The starting design is an 81-residue minibinder that pairs its first strand with a strand of the target, while its other strands and its helix rest against the flanking target helices. The target is a bacterial KANL3/Tex30 alpha/beta hydrolase-like domain-containing protein.

Target sequence: MDDVRYALDFLSHRYPGIPVILAGFSFGAYVGLRVGAVDGRVRALIGLGVPARSFNGDTLQGCTKPKLIIHGSRDEIAPYPLTARWFEQLPAPKTMIAVEGADHFFQGRLDEVQTIIASFVQTL

Starting binder sequence: MKPKYKYGFAFRFWLEEEEGEPGGFTFVIDLKKGKVIVFSDENEPPSPKVKKFAFKLAELFLKVALQQAEELEKEEEKKKQ

Computed backbone of the complex, before any changes:
């Protein structure tokens, strides 16, 4: 957790007053979303391959920041159905995009992930 | 000063041992230098395979950040017309 906060400190010093989009991958999404949900420097959250089991029922209550969840429909490390159930319990605003047929690492599909993220950033 | 961006970007990469490839780090995009800056709170480096994937994610977020800068330039050009 501390190196996420160190990175936010760096950005706020380097770019004062500029809000941050904080993303995370796998267990890093668990860490990043929880820090970003409550840190005032963070404008929006992105989770890639989110492991619902790591959240252990944490649904980011009170978080009104836009949240984008991108998940492979064939992710067997972080099973898609578990992440989808967790996602349904998150507060709005939120969006989940399934990358159909993709695994945990989005192998061969990162261009699609980039497009999804770029669109999300453009609409904030 | 002329920042050509609306948002900063920070990214947390972490695989636990139970995911087969332990290791984690955080990175940020420094748009002024067009660079990725890496922060790590782990002593154990990721395997070469995990590191390669993490670099692909870092490149993805760099491209997204550069697209933000391009869209802001287009927006400013329209306002001058």
């Amino acid at each position: 957790m501390d190196d996420v906060r160190y990175a936010l400190d760096f950005l706020s010093h380097r770019y004062p007053g500029i809000p941050v989009i904080l993303a995370g991958f796998s267990f890093g999404a668990y860490v990043g979303l929880r820090v970003g949900a409550v840190d005032g420097r963070v404008r929006a959250l992105i989770g890639l391959g989110v492991p619902a089991r790591s959240f252990n029922g944490d649904t980011l209550q009170g978080c009104t920041k836009p949240k984008l969840i991108i998940h492979g429909s064939r992710d067997e490390i972080a099973p898609y159905p578990l992440t989808a159930r967790w996602f349904e319990q998150l507060p709005a605003p939120k969006t989940m995009i399934a990358v159909e047929g993709a695994d945990h690492f989005f192998q061969g599909r990162l261009d699609e992930v980039q497009t999804i993220i770029a669109s999300f950033v453009q609409t904030l | 000063m002329k920042p050509k961006y609306k948002y900063g970007f920070a990214f947390r990469f972490w695989l636990e041992e139970e995911e087969g490839e332990p290791g984690g780090f955080t990175f940020v995009i420094d748009l002024k230098k067009g660079k990725v800056i890496v922060f790590s709170d782990e002593n154990e480096p990721p395997s070469p395979k995990v590191k390669k994937f993490a670099f692909k994610l870092a490149e993805l977020f760099l491209k997204v950040a550069l697209q933000q800068a391009e869209e802001l330039e287009k927006e400013e050009e329209k306002k001058k017309q």

Every structure here is predicted, and every binding outcome is computed from its interface rather than measured. Each candidate makes substitutions in the running best binder, initially the starting design.

## Candidate 1

Would p.Glu19Phe tighten or loosen the predicted grip on the target?

Result: Loosen it. The binder's loop glutamate has no steady partner, whereas phenylalanine reaches target Phe105. However, binder Trp14 loses a backbone hydrogen bond to target Gly28, which may offset the gain.

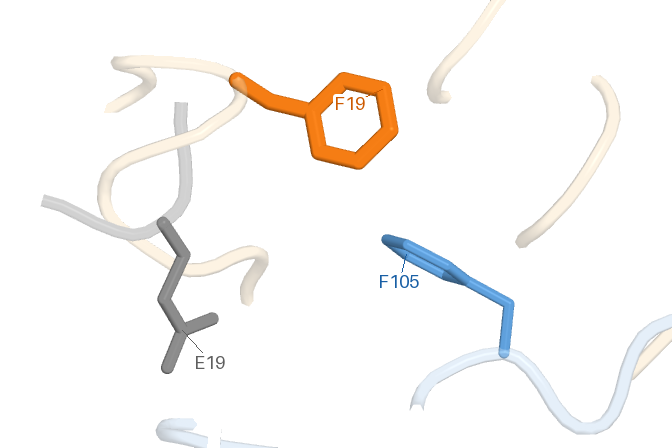
Binder p.Glu19Phe beside target Phe105, with the old side chain gray, the new one orange and the target blue. Throughout, dashed lines are the polar contacts of just the one model drawn; the text goes by what most predictions agree on, which may be fewer bonds.

## Candidate 2

Does combining p.Tyr7Phe, p.Phe9Tyr, p.Thr26Met and p.Lys63Arg improve predicted binding, or is it a liability?

Result: It's a large liability. Without its hydroxyl, binder residue 7 cannot hydrogen-bond to the backbone of target Leu124, and it loses nearly all its packing. Binder Met26 trades hydrogen bonds to target Asp3 for contact with Ala7. The other two positions keep their partners, but the pose shifts, and no single substitution can be blamed.

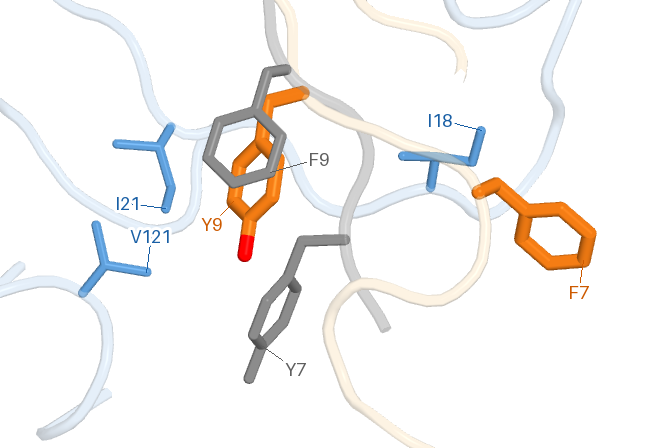
Binder p.Tyr7Phe and p.Phe9Tyr with target Ile18, Ile21 and Val121.

## Candidate 3

If you tried p.Lys6Ile, p.Tyr7Met, p.Ala10Trp and p.Trp14Leu together, what would you anticipate for binding?

Result: A predicted decline. Binder Ile6 and Trp10 find new hydrophobic partners, but the pose shifts and the strand pairing slips: residue 10 now bonds to target Ala23 and Phe25 instead of Ile21 and Ala23. Binder Met7 and Leu14 retain little of their predecessors' contact.

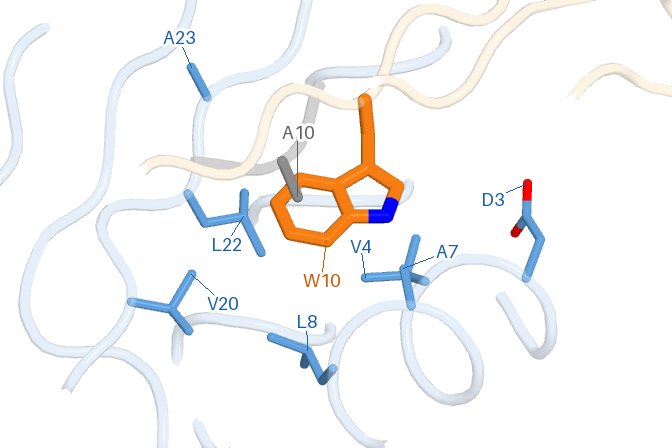
Binder p.Ala10Trp with target residues including Val4, Ala7, Leu8 and Leu22.

## Candidate 4

Would p.Leu60Glu tighten or loosen the modelled grip?

Result: Neither, likely. On the binder's helix, leucine lies against target Leu110, Val113 and Gln114, while glutamate keeps only Gln114. That hydrophobic packing seems dispensable, or is compensated elsewhere. The running best keeps leucine.

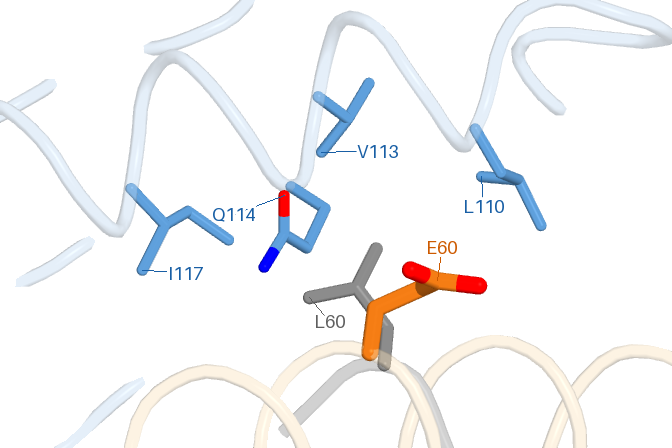
Binder p.Leu60Glu with target Leu110, Val113, Gln114 and Ile117.

## Candidate 5

Does p.Leu57Asp improve computed binding, or is it a liability?

Result: It's a severe liability. Leu57 on the binder's helix rests on target Phe25, which aspartate only grazes. Placing a short, charged side chain beside this hydrophobic surface probably costs both packing and hydration.

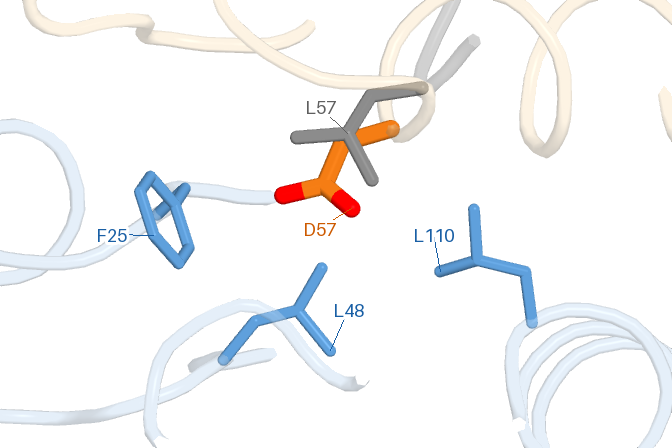
Binder p.Leu57Asp with target Phe25, Leu48 and Leu110.

## Candidate 6

If you tried p.Gly8Ala, what outcome would you anticipate?

Result: An improvement in predicted binding. This first-strand position keeps its backbone hydrogen bonds to target Pro19 and Ile21, and the added methyl group reaches target Leu11, plausibly filling space that glycine leaves empty. This candidate becomes the running best.

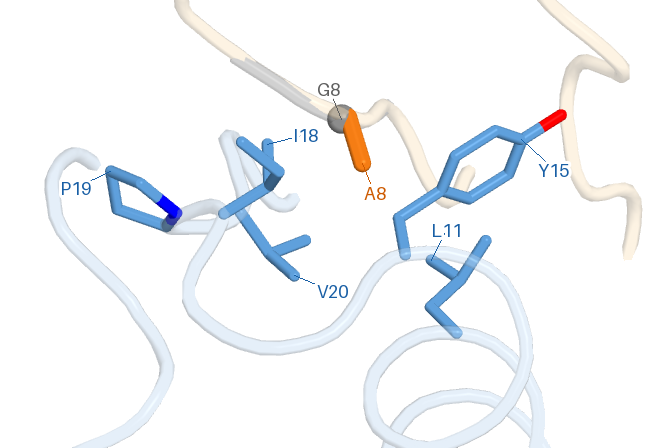
Binder p.Gly8Ala with target Leu11, Tyr15, Ile18, Pro19 and Val20.

## Candidate 7

Would p.Phe11Met, p.Asp30Leu, p.Ser40His and p.Gln67Met together tighten or loosen the predicted grip?

Result: Loosen it greatly. Binder Met11 keeps phenylalanine's partners, and Met67 settles against target Ala118. But binder Leu30 forfeits a salt bridge to target Arg14 and a hydrogen bond to Tyr15, while binder His40 loses serine's bond to target Asp3. These polar losses are plausible causes, though none is tested alone.

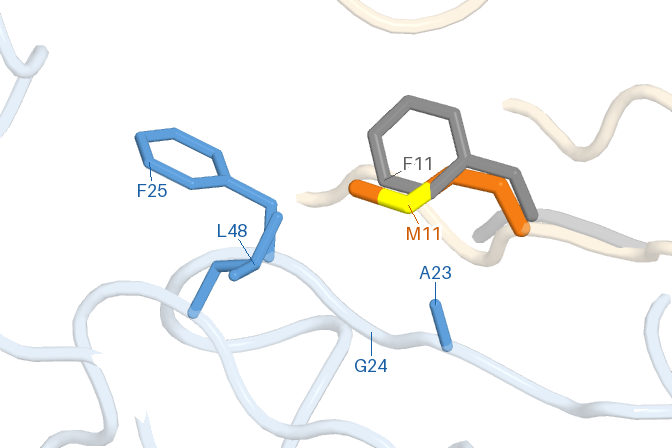
Binder p.Phe11Met with target Ala23, Gly24, Phe25 and Leu48.

## Candidate 8

Does p.Trp14Ile improve modelled binding, or is it a liability?

Result: Neither; it's about neutral. At the end of the binder's first strand, isoleucine still contacts target Phe27 and Val31 and preserves most of the backbone pairing, so the large ring appears unnecessary. The running best keeps tryptophan.

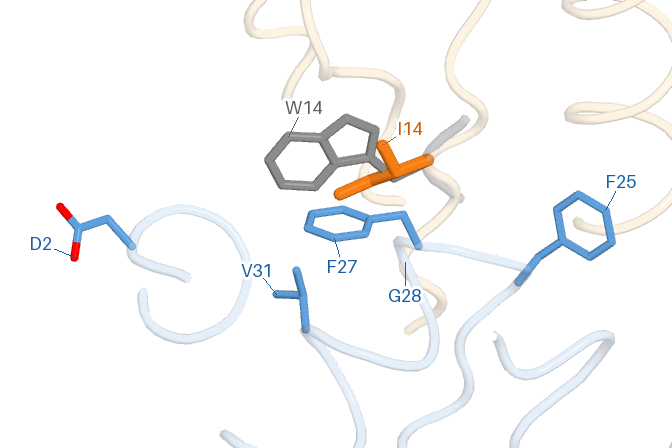
Binder p.Trp14Ile with target residues including Phe27, Gly28 and Val31.

## Candidate 9

What would you anticipate for binding if you tried p.Arg12Ser?

Result: A predicted decline. Serine maintains the first strand's pairing and hydrogen-bonds to the backbone of target Gly28, but loses arginine's contact with target Val4. Arginine's reach, or its charge near target Asp3, may matter.

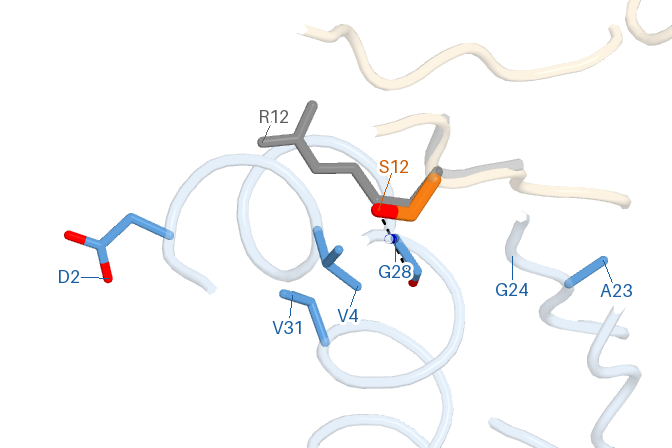
Binder p.Arg12Ser with target residues including Val4, Ala23 and Gly28.

## Candidate 10

Would p.Lys6Arg, p.Ala8Ile, p.Phe13Ile and p.Phe39Tyr together tighten or loosen the computed grip?

Result: Tighten it. Binder Ile8 extends beyond target Leu11 to Tyr15, Ile18 and Val20, a hydrophobic patch suited to its branched side chain. Binder Tyr39 adds contact with target Asp3, which also forms a salt bridge with binder Arg12. Binder Arg6 stays peripheral, and Ile13 still meets target Phe25. The credit belongs to the set, and all four enter the running best.

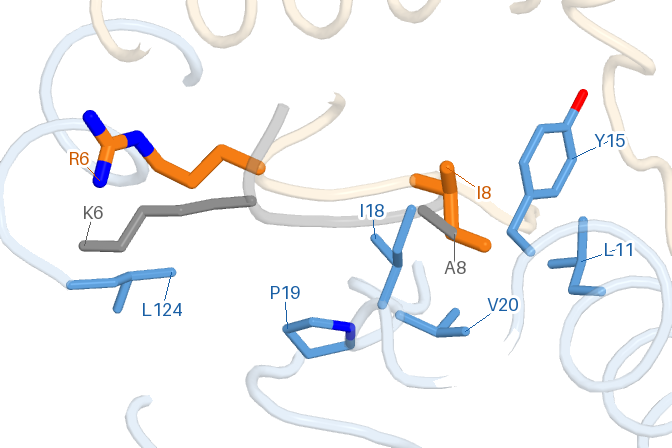
Binder p.Ala8Ile and p.Lys6Arg with target residues including Leu11, Tyr15, Ile18 and Val20.

## Candidate 11

Does combining p.Leu15Lys, p.Glu16Pro, p.Asp30Gly and p.Lys33Glu improve predicted binding, or is it a liability?

Result: It's a major liability. None of the new residues holds a steady contact. The binder loses both Leu15's packing against target Phe25 and Phe105 and its own Asp30's salt bridge to target Arg14. Removing binder Lys33's positive charge from beside that arginine apparently cannot compensate.

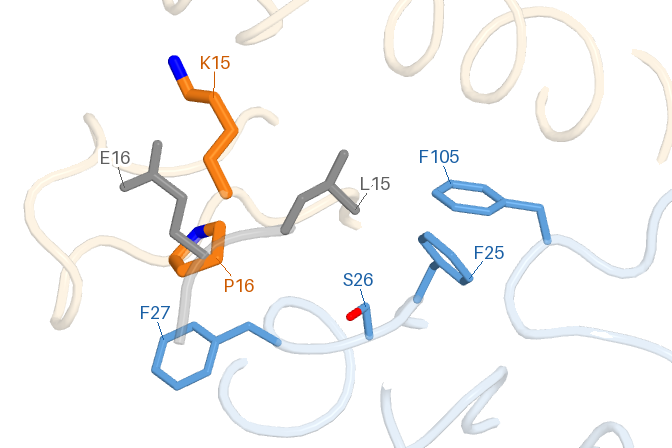
Binder p.Leu15Lys and p.Glu16Pro with target Phe25, Ser26, Phe27 and Phe105.

## Candidate 12

If you tried p.Leu60Tyr, what would you anticipate?

Result: A steep decline in predicted binding. Tyrosine gains a hydrogen bond to target Asp111 but loses Val113, and binder Glu17 loses its packing against target Phe27 and Arg53. Since glutamate is tolerated at binder position 60 in the starting design, the ring's bulk is a likelier problem than the missing valine contact.

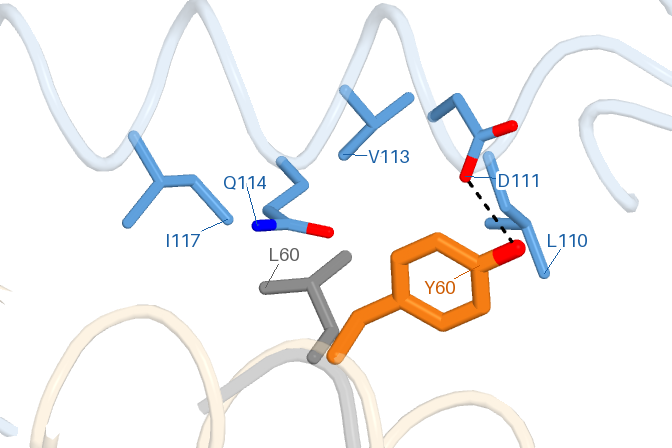
Binder p.Leu60Tyr with target residues including Leu110, Asp111, Val113 and Gln114.

## Candidate 13

Would p.Glu17Asp, p.Glu21Tyr, p.Asp41Glu and p.Gln68Tyr together tighten or loosen the modelled grip?

Result: Loosen it sharply. The shorter binder Asp17 loses the salt bridge to target Arg53, while the longer binder Glu41 loses hydrogen bonds to the backbone of target Met1, Asp2 and Asp3. Binder Tyr68 gives up a bond to target Gln122, and binder Tyr21 finds no steady partner. The causes cannot be separated, but conserving charge need not conserve contacts.

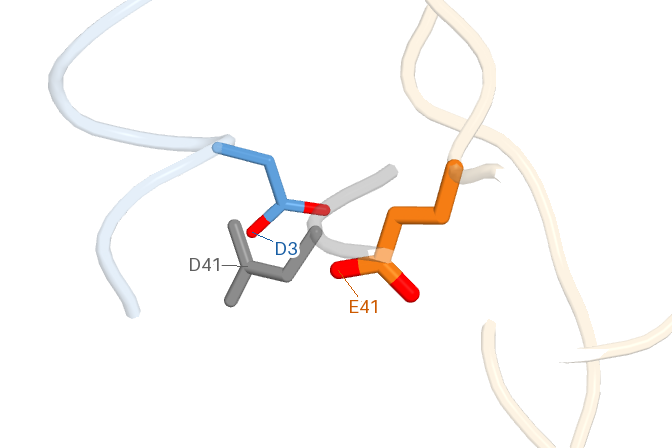
Binder p.Asp41Glu with target Asp3.

## Candidate 14

Does p.Arg12Asn improve computed binding, or is it a liability?

Result: It's a large liability. Asparagine preserves the strand pairing and touches target Val4, but loses the salt bridge to target Asp3 and contact with Val31. As with serine, a short, neutral side chain seems a poor replacement for a long, positive one.

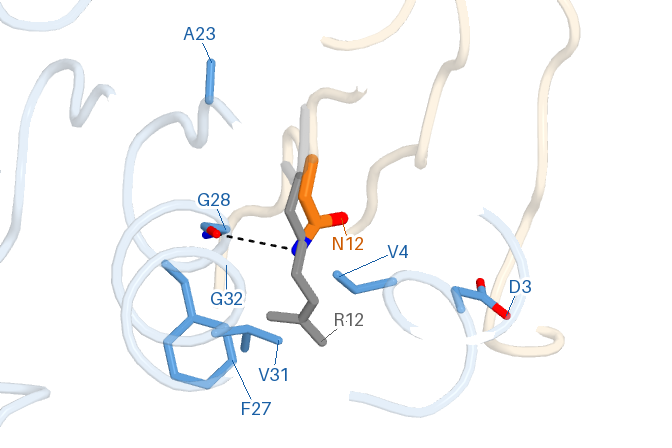
Binder p.Arg12Asn with target residues including Asp3, Val4, Gly28 and Val31.

## Candidate 15

What outcome would you anticipate from p.Ser40Lys?

Result: A large decline in predicted binding. This binder loop serine only brushes target Asp3 and Tyr6, and lysine makes no lasting contact. Other contacts rearrange, but the local changes do not explain so large a drop.

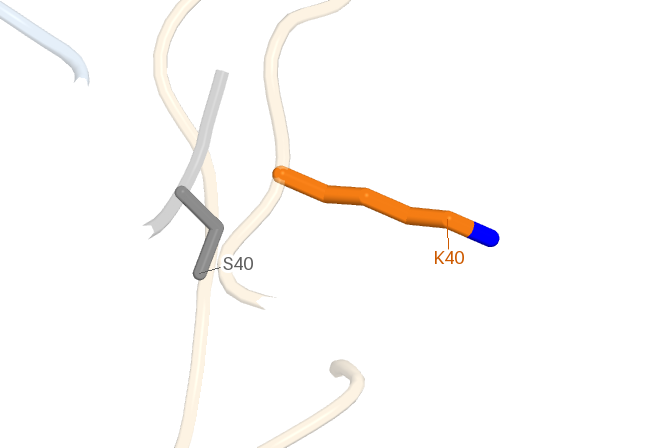
Binder p.Ser40Lys, with no target residue near enough to draw.

## Candidate 16

Would p.Thr26Ile tighten or loosen the predicted grip?

Result: Loosen it greatly. On the binder's second strand, isoleucine still touches target Asp3, Val4 and Ala7, but the side-chain and backbone hydrogen bonds to Asp3 disappear. Threonine's hydroxyl probably supplies something that packing cannot replace.

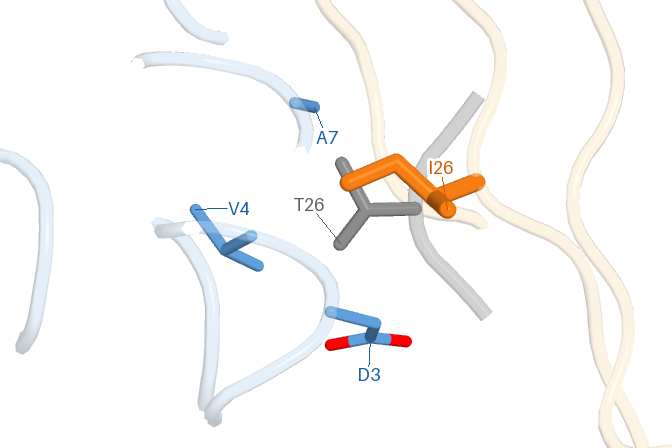
Binder p.Thr26Ile with target Asp3, Val4 and Ala7.

## Candidate 17

Does p.Leu15Arg improve modelled binding, or is it a liability?

Result: It's a severe liability. Arginine abandons the loop's contacts with target Phe25 and Phe105, and neighbouring binder Trp14 loses its backbone bonds to target Phe27 and Gly28. This aromatic patch appears to prefer a hydrophobic partner, consistent with the earlier candidate carrying lysine here.

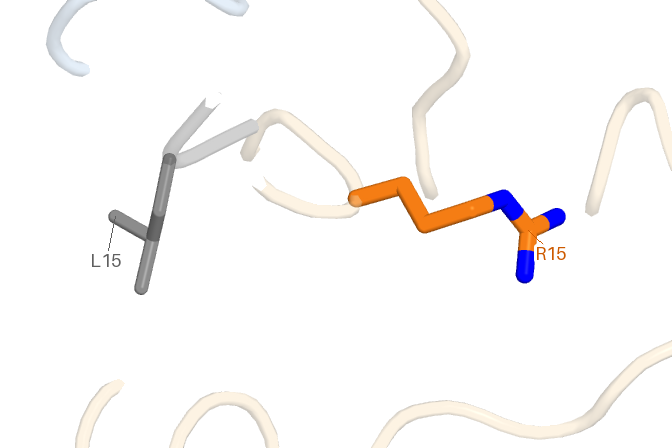
Binder p.Leu15Arg, with no target residue near enough to draw.

## What the target wants

The best design overall is candidate 10, which differs from the start by p.Lys6Arg, p.Gly8Ile, p.Phe13Ile and p.Phe39Tyr.

Final binder sequence: MKPKYRYIFAFRIWLEEEEGEPGGFTFVIDLKKGKVIVYSDENEPPSPKVKKFAFKLAELFLKVALQQAEELEKEEEKKKQ

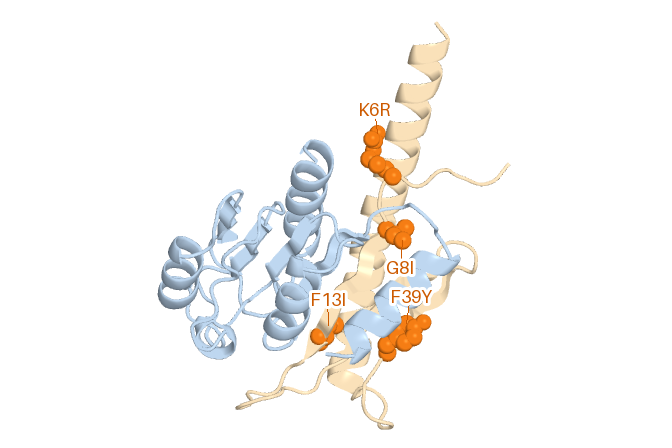
The final complex, with the target pale blue, the binder pale orange and side chains that differ from the start as orange spheres.

The predictions favor a binder whose first strand stays in register along target Pro19 to Gly28, supported by hydrophobic side chains. At binder position 8, alanine improves on glycine, and isoleucine belongs to the best combination. Leucines suit binder positions 15 and 57, near target Phe25. Binder Tyr7 seems worth keeping, although it is only changed alongside other residues.

They also favor specific polar partners: the long, positive binder Arg12 and the hydroxyl-bearing binder Thr26, both facing target Asp3. Combined substitutions suggest, less firmly, keeping binder Asp30 and Glu17 for their salt bridges to target Arg14 and Arg53, and binder Asp41 at the start of the target chain.

The modelled binder tolerates isoleucine at position 14 and glutamate at 60. What the predictions argue against is arginine at 15, aspartate at 57, short neutral residues at 12, a purely hydrophobic residue at 26, lysine at 40, and the aromatic rings tried at 19 and 60.